# A minibinder against adenosylcobinamide kinase

The binder in this study covered a patch of strands and adjoining loops on adenosylcobinamide kinase from Eubacteriales. The surface offered hydrophobic side chains, exposed backbone groups and a positive charge. Every structure and binding effect described here was predicted by computation, not measured.

Target sequence: MNCELKNASHFITKGCLNLILIFGGAYSGKLSFVKEKFGILDEEVLTLDNIDNLEIDFSKKVINNFHMFTYKMSLENKDPLQYILENKDLFKEKIIISDDICQGIVPLKKEDRFWRENTGRCLQYISSNSKAIYRVFCGIPMVIKDDE

Starting binder, 65 residues: SREERAREVFEELAAKFRELREEIESGGASEEVYRQYYNIQQDLREFVEEFGDEEMRREYRELMQ

This is the structural model for those sequences.
Amino acid sequence: MNCELKNASHFITKGCLNLILIFGGAYSGKLSFVKEKFGILDEEVLTLDNIDNLEIDFSKKVINNFHMFTYKMSLENKDPLQYILENKDLFKEKIIISDDICQGIVPLKKEDRFWRENTGRCLQYISSNSKAIYRVFCGIPMVIKDDE
Amino acid sequence: SREERAREVFEELAAKFRELREEIESGGASEEVYRQYYNIQQDLREFVEEFGDEEMRREYRELMQ
Repeated sequence: MNCELKNASHFITKGCLNLILIFGGAYSGKLSFVKEKFGILDEEVLTLDNIDNLEIDFSKKVINNFHMFTYKMSLENKDPLQYILENKDLFKEKIIISDDICQGIVPLKKEDRFWRENTGRCLQYISSNSKAIYRVFCGIPMVIKDDE
Repeated sequence: SREERAREVFEELAAKFRELREEIESGGASEEVYRQYYNIQQDLREFVEEFGDEEMRREYRELMQ
């Protein structure tokens, strides 16, 4: 498995998709911050808020509620990180907004723990491939990473 | 610096927390104020846990009394 990943990278440079990651608690004002900071129009935003339709529309610049996509994948016993790796070109230069479900009270259900693990792995990868990272606390942004 | 920014963010969160607490204590606070109050308590705890130094953790404990 590791050898196959190494061999498959012959024209993909390691680790840079020029992503921007915004994360924080539910209702922390993440989307409002993104719209103001980056001049994003409403039509440029995909909000993943319908459990019956959590497919990523790559024509949008902003993927809001990314944690819901990882939720769908986790329920289907699929690996959302593998999905990102297989679709790197489509993810390039996207703005990813996610709730931070990896913090706080440990979930009681096993399925929710799996979701938490999958989302954490995805956010770690996205962070490593982001040119800027913001954490939002009650409408207040904290810059974690910003490549000037 | 990162430390200076962390202090600024903490002071802002603490100020907002005090405002919400005062609204609740004065009575008649809306459902939205209660929701914001619960949210900011979680955000303060998480912020201090991740970015707090010893002084900020002490201030946080005093604030939550």

On the binder's first helix, R2 and R5 hydrogen-bonded to the backbone of target V143 and P141 respectively, while V9, E12 and L13 lay against target I140. On the second helix, I40 and D43 met target C138, F47 and F51 covered target F137, and E46 and E50 formed salt bridges with target R135. Each candidate was made from, and compared with, the best design up to that point, called the parent.

1. Taken together, Q to M at position 42 and F to I at position 47 were predicted to disfavor binding. In the parent, Q42 only grazed target G104, whereas F47 rested on target F137. The candidate could not be placed reliably on the target. A β-branched isoleucine may have suited that helical site poorly, but its effect was not separated from that of M42.

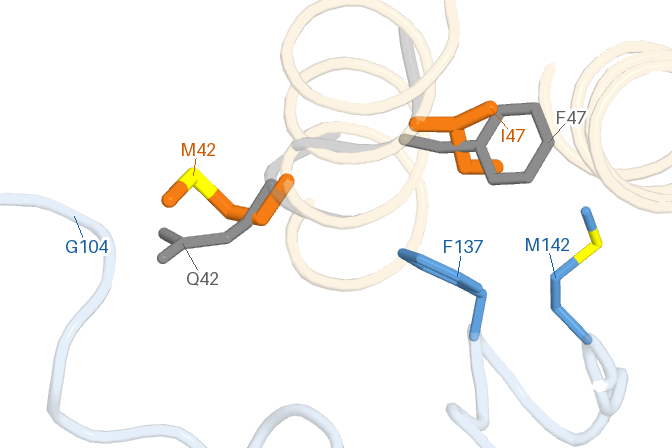
Changes F to I at 47 and Q to M at 42, overlaid on the parent's pose near target G104, F137 and M142, with old side chains gray, new ones orange and target residues blue. Here and below, any dashes link polar atoms that lie close in one sampled model; only those that persist from model to model count as bonds in the text.

2. R to Q at position 5, F to L at position 47 and F to Y at position 51: essentially no change in predicted binding. Binder Q5 hydrogen-bonded to the backbone of target V143 in place of P141. The smaller L47 still reached target F137, and Y51 kept the old ring's packing while adding a hydrogen bond to target R135. These rearrangements brought no net advantage, and the parent was kept.

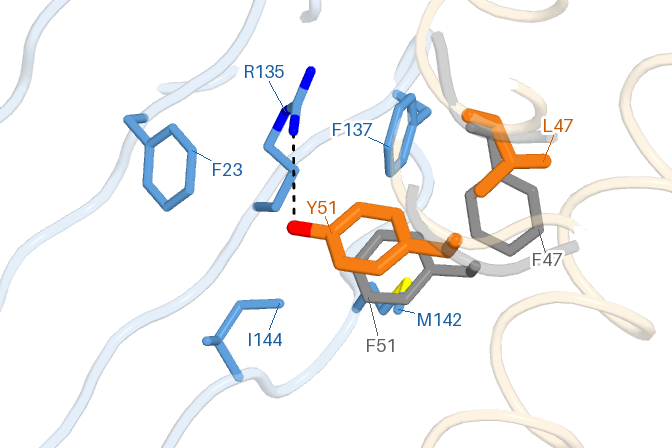
Changes F to Y at 51 and F to L at 47, with target R135, F137, M142 and I144.

3. The candidate with I to V at position 40 and D to E at position 43 was predicted to bind much more strongly than the parent. Both positions stayed against target C138. Binder E43 kept the hydrogen bond to that residue's backbone and traded contact with target F137 for S28, while binder N39 gained a hydrogen bond to the backbone of target Y27 and V9 reached target M142. Glutamate's extra methylene may have seated the helix better against the loops, though neither change was tested alone. This candidate became the parent.

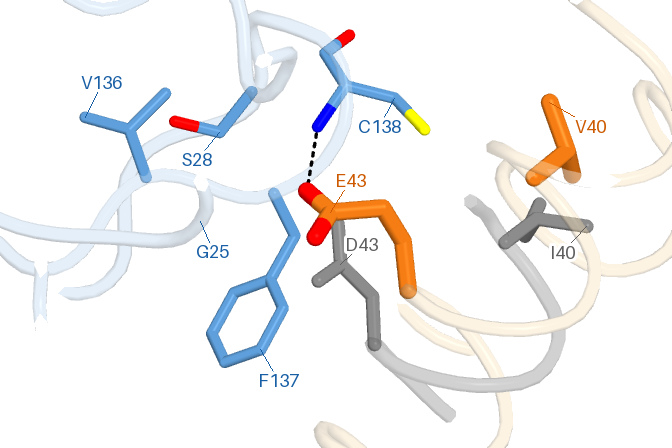
Changes D to E at 43 and I to V at 40, with target S28, F137 and C138.

4. As a pair, R to E at position 5 and F to M at position 51 appeared in the model to disfavor binding strongly. No dependable arrangement of the complex emerged. Glutamate's side chain could not donate the hydrogen bond that R5 had given to target P141, and methionine lacked the ring that had covered target F137, M142 and I144. Either loss could have mattered.

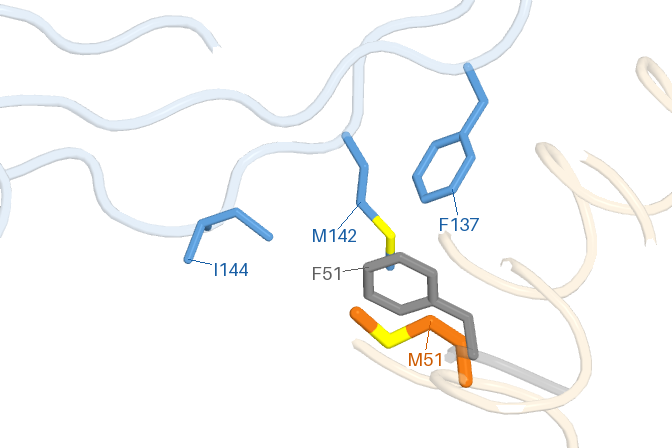
The change from F to M at 51, with target F137, M142 and I144.

5. R to M at position 5 and F to W at position 51: a much worse predicted binder. W51 touched the same target residues as F51, and M5 lay against target M142 and V143. However, the hydrogen bond to target P141 was gone, and binder V9 lost target M142. Nonpolar contact may have been a poor substitute for that bond, or the larger ring may have shifted the helices.

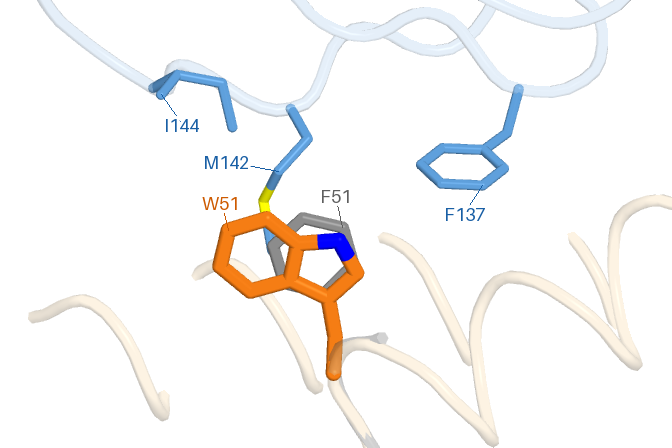
The change from F to W at 51, with target F137, M142 and I144.

6. With E to D at position 12 and E to Q at position 50, the candidate was expected to bind less strongly than the parent. The shorter D12 scarcely reached target I140, and Q50 made a neutral hydrogen bond to target R135 where there had been a salt bridge. Lost reach and lost charge were both plausible costs.

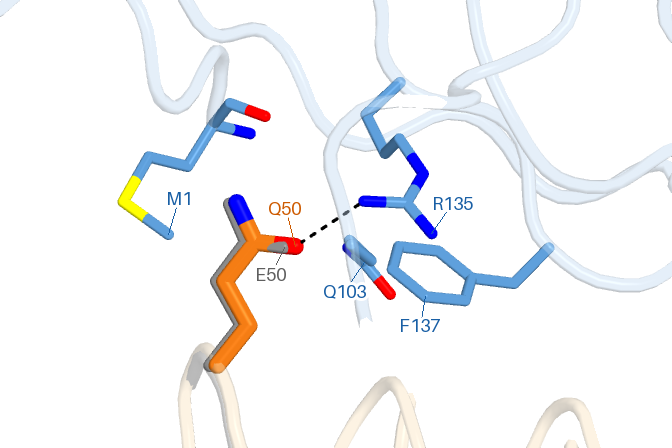
The change from E to Q at 50, with target Q103, R135 and F137.

7. In combination, E to F at position 12 and E to R at position 46 were computed to disfavor binding heavily, and the binder's placement became uncertain. In the parent, E12 lay on target I140 and E46 only brushed target Q103, R135 and F137. An arginine so near target R135 may have been repelled, although the new ring could also have contributed.

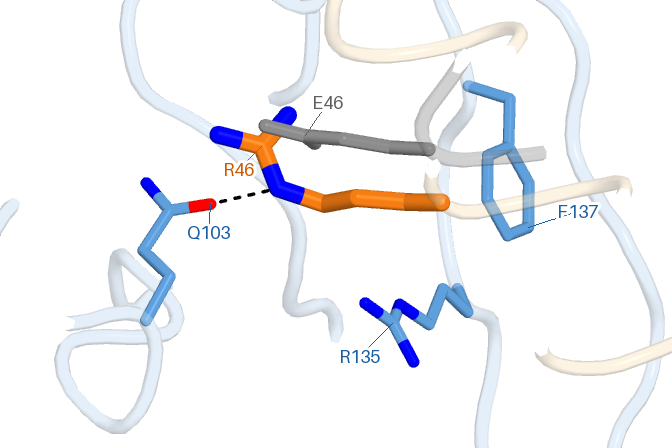
The change from E to R at 46, with target Q103, R135 and F137.

8. E to K at both positions 12 and 43: a far weaker binder by prediction. The model settled on no trustworthy complex. Binder E43 had fitted against target S28 and hydrogen-bonded to the backbone of target C138. Lysine's ammonium group cannot accept a hydrogen bond, which offered one explanation, but the charge at position 12 was reversed too.

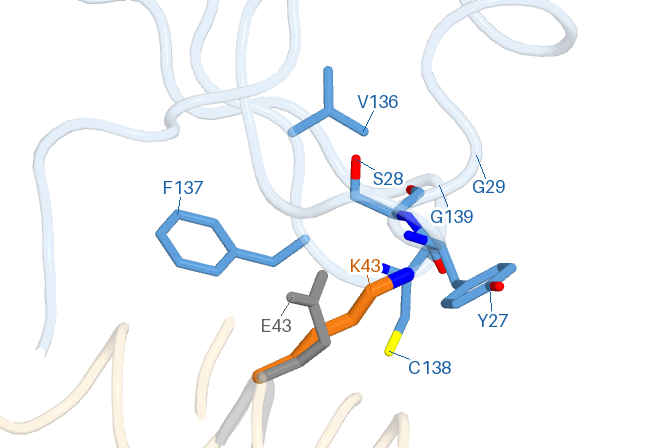
The change from E to K at 43, overlaid on the parent's pose near target Y27, S28 and C138.

9. The candidate carrying F to L at position 47 and E to D at position 50 was modelled as binding much less strongly than the parent, with no well-defined position on the target. Since L47 had been tolerated in candidate 2, suspicion fell more on D50, which kept the charge but may have been too short to pair well with target R135.

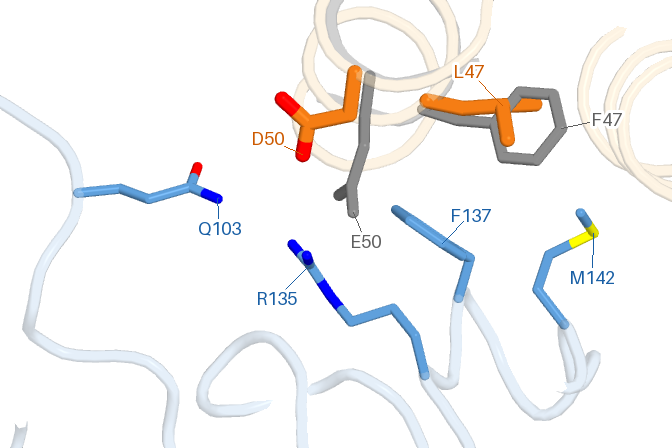
Changes E to D at 50 and F to L at 47, overlaid on the parent's pose near target R135 and F137.

10. Together, R to W at position 2, V to F at position 40 and F to Y at position 51 were predicted to disfavor binding greatly. W2 settled on target M142 and F40 stayed on target C138, but Y51 did not reach target I144. Binder R5 also lost its hydrogen bond to target P141, and V9 lost target M142. These losses at unchanged positions suggested that the added bulk had displaced the first helix.

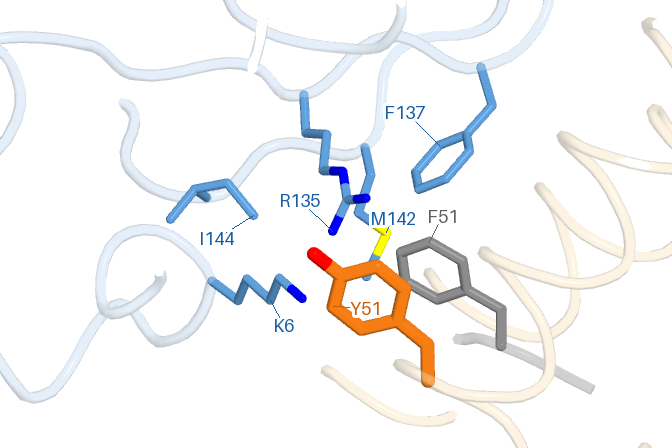
The change from F to Y at 51, with target R135, F137, M142 and I144.

11. R to M at position 2, R to Q at position 5 and F to Y at position 51: a better predicted binder. Where R2 had only skimmed the surface, M2 packed against target M142. Q5 lay along target M142 and V143 and hydrogen-bonded to the latter's backbone. Binder K16 gained target I140, although Y51 lost target I144 and V9 lost target M142. Flexible, nonpolar methionine plausibly suited this hydrophobic strand, but its share of the gain was not isolated. All three changes were carried forward.

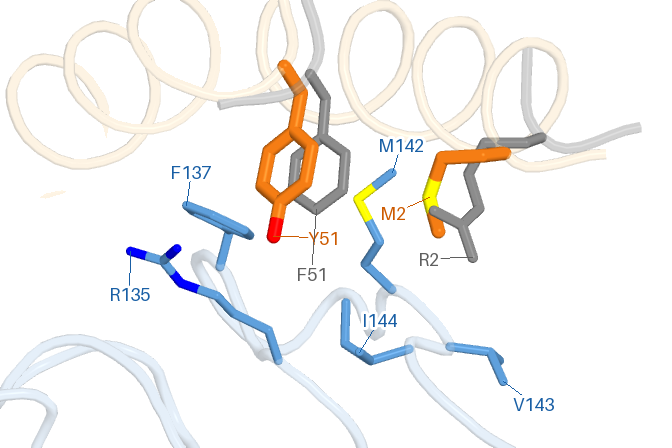
Changes F to Y at 51 and R to M at 2, with target F137, M142, V143 and I144.

12. With Q to I at position 5 and V to Y at position 40, binding was expected to be far weaker than the parent's. I5 still touched target M142 but gave up both the packing and the hydrogen bond at target V143, and binder K16 left target I140. Y40 found no partner beyond target C138. The missing donor and the extra bulk were both likely liabilities.

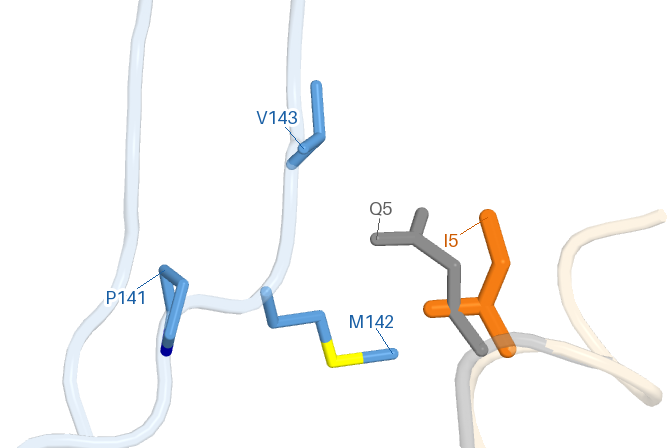
The change from Q to I at 5, with target P141, M142 and V143.

13. Taken together, V to I at position 9 and F to L at position 47 appeared to favor binding in the model. V9 had packed against target I140 alone, whereas I9 spanned target F137, I140 and M142. L47 kept target F137 but released M142, so the smaller residue may have made room for the larger. Binder E46 regained its salt bridge to target R135 and Y51 regained target I144. Against this, L13 withdrew from target F137 and I140, K16 also left I140, and E50 approached the like-charged target D100. The candidate became the parent.

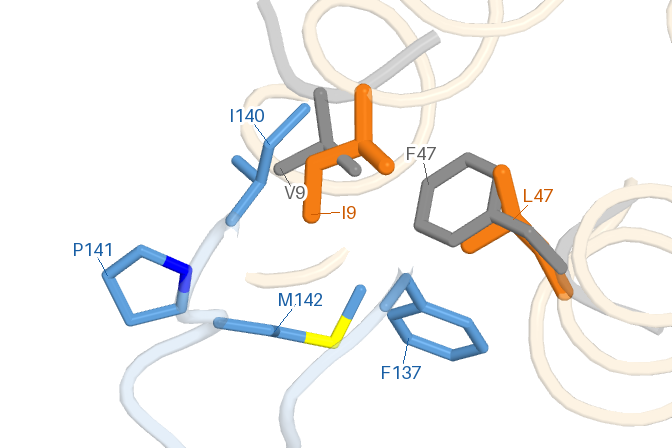
Changes V to I at 9 and F to L at 47, with target F137, I140 and M142.

14. E to L at position 12 and K to R at position 16: no appreciable change in computed binding. L12 lay on target I140 as E12 had, suggesting that this contact depended on side-chain carbons more than on charge. Neither residue at position 16 held a steady contact, and binder M2 slipped off target I144. The parent was retained.

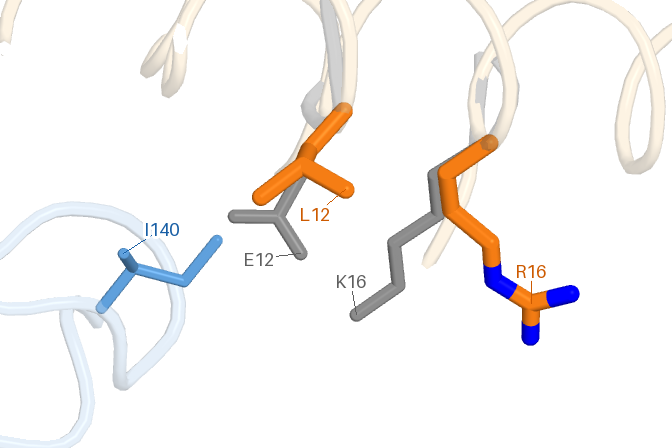
Changes E to L at 12 and K to R at 16, with target I140.

15. The candidate with M to W at position 2 and Y to V at position 51 was predicted to bind less strongly than the parent. W2 kept target I144 but lost M142, while V51 kept target M142 but lost F137 and I144. Thinner coverage of the hydrophobic patch probably accounted for the decline, with valine too small to replace a ring.

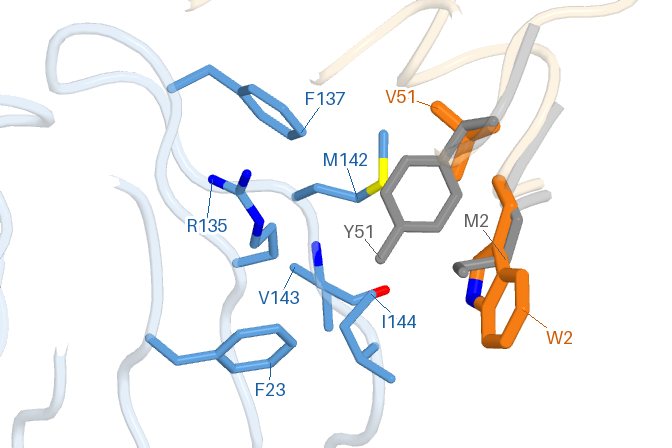
Changes Y to V at 51 and M to W at 2, with target F137, M142 and I144.

16. Jointly, N to D at position 39 and E to W at position 46 were computed to disfavor binding. D39, which lacked asparagine's amide donor, lost the hydrogen bond to the backbone of target Y27. W46 exchanged the salt bridge with target R135 for contact with target G25. Binder E43 also came away from target S28, pointing to a looser hold on that loop.

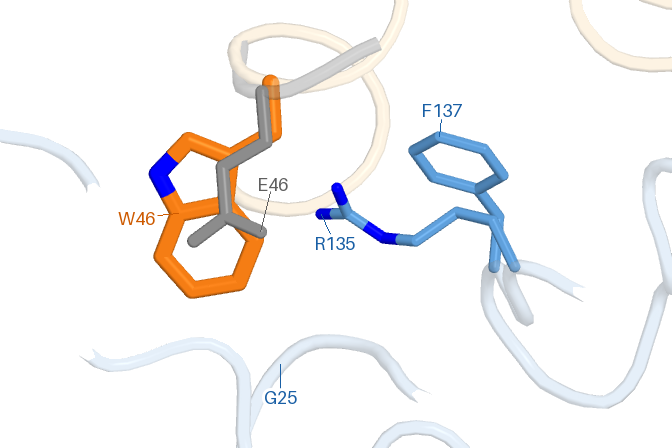
The change from E to W at 46, with target G25, R135 and F137.

17. Q to I at position 5, I to F at position 9 and E to Y at position 50: a much poorer predicted binder. Without a reliable complex, causes could only be inferred from the parent. The changes removed the hydrogen-bond donor for target V143 and a counter-charge for target R135, and put a rigid ring where I9 had fitted among hydrophobic side chains.

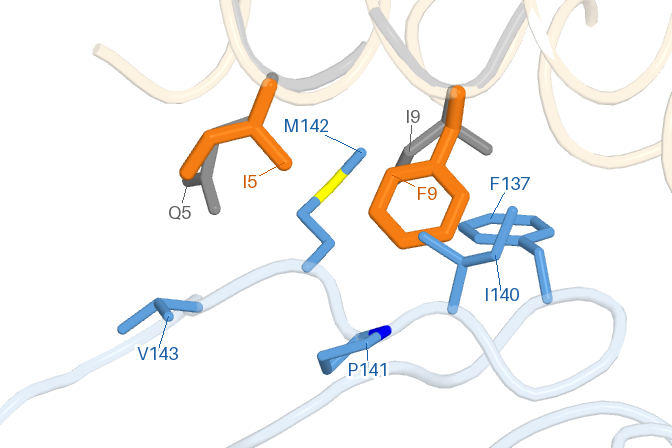
Changes I to F at 9 and Q to I at 5, overlaid on the parent's pose near target F137, I140, M142 and V143.

18. With V to L at position 40 and E to Q at position 46, the candidate was expected to bind about as strongly as the parent. Both V40 and L40 made only glancing contact with target C138. Q46 replaced the salt bridge to target R135 with a hydrogen bond and added packing against target Q103, which may have compensated. Neither change was adopted.

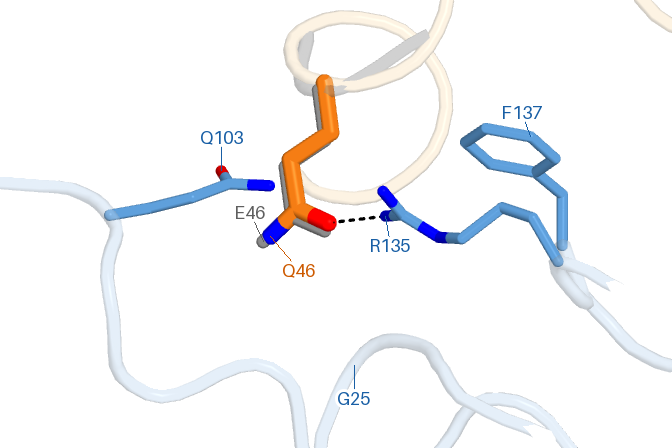
The change from E to Q at 46, with target Q103, R135 and F137.

19. As a pair, E to M at position 12 and L to A at position 13 were predicted to disfavor binding. M12 preserved the contact with target I140, but A13 hardly reached target C138, where L13 had rested, and binder Y51 lost target I144. Removing leucine's bulk seemed the likelier cause, though the changes were not separated.

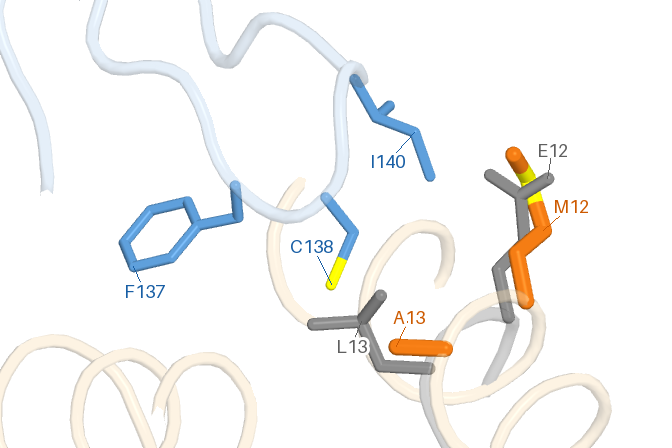
Changes L to A at 13 and E to M at 12, with target F137, C138 and I140.

The best design overall was candidate 13, which also carried the changes of candidates 3 and 11. Its interface was modelled with confidence, and it was predicted to bind far better than the starting design.

Final sequence: SMEEQAREIFEELAAKFRELREEIESGGASEEVYRQYYNVQQELRELVEEYGDEEMRREYRELMQ

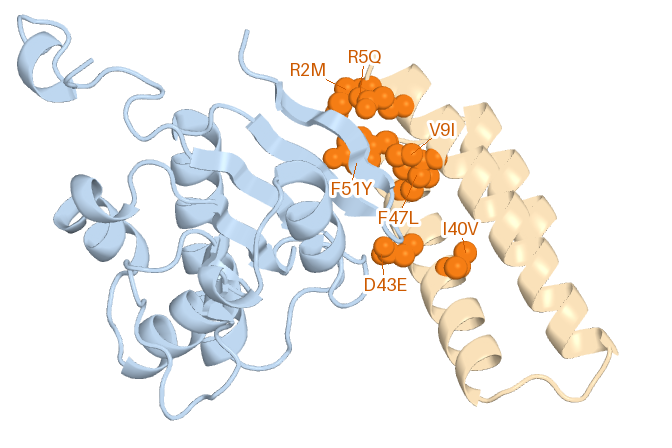
The final complex, with the target pale blue, the binder pale orange and side chains that differ from the start as orange spheres.

The predictions favored a binder that covered target F137, I140, M142 and I144 with well-matched nonpolar groups: methionine at position 2, isoleucine at 9, leucine or phenylalanine at 47, and tyrosine or phenylalanine at 51. Leucine at 13 extended that cover to target C138.

Around this patch, they favored side chains that hydrogen-bonded to the target's backbone, namely binder Q5 to target V143, N39 to target Y27 and E43 to target C138. Target R135 was best met by glutamate at position 50, supported by glutamate or glutamine at 46. There was some latitude at position 12, which accepted glutamate or leucine, and at 40, which accepted valine or leucine.

Because changes always came in groups, the warnings were inferences too. The predictions went against candidates that lacked a hydrogen-bond donor at position 5, placed positive charge at 43 or 46, replaced the glutamate at 50, or shortened the side chain at 12, 13 or 51. They also went against those with an aromatic ring at 9, 12 or 40, or tryptophan at 2, 46 or 51. On this surface, modelled binding seemed to depend more on reach and fit than on added hydrophobic bulk.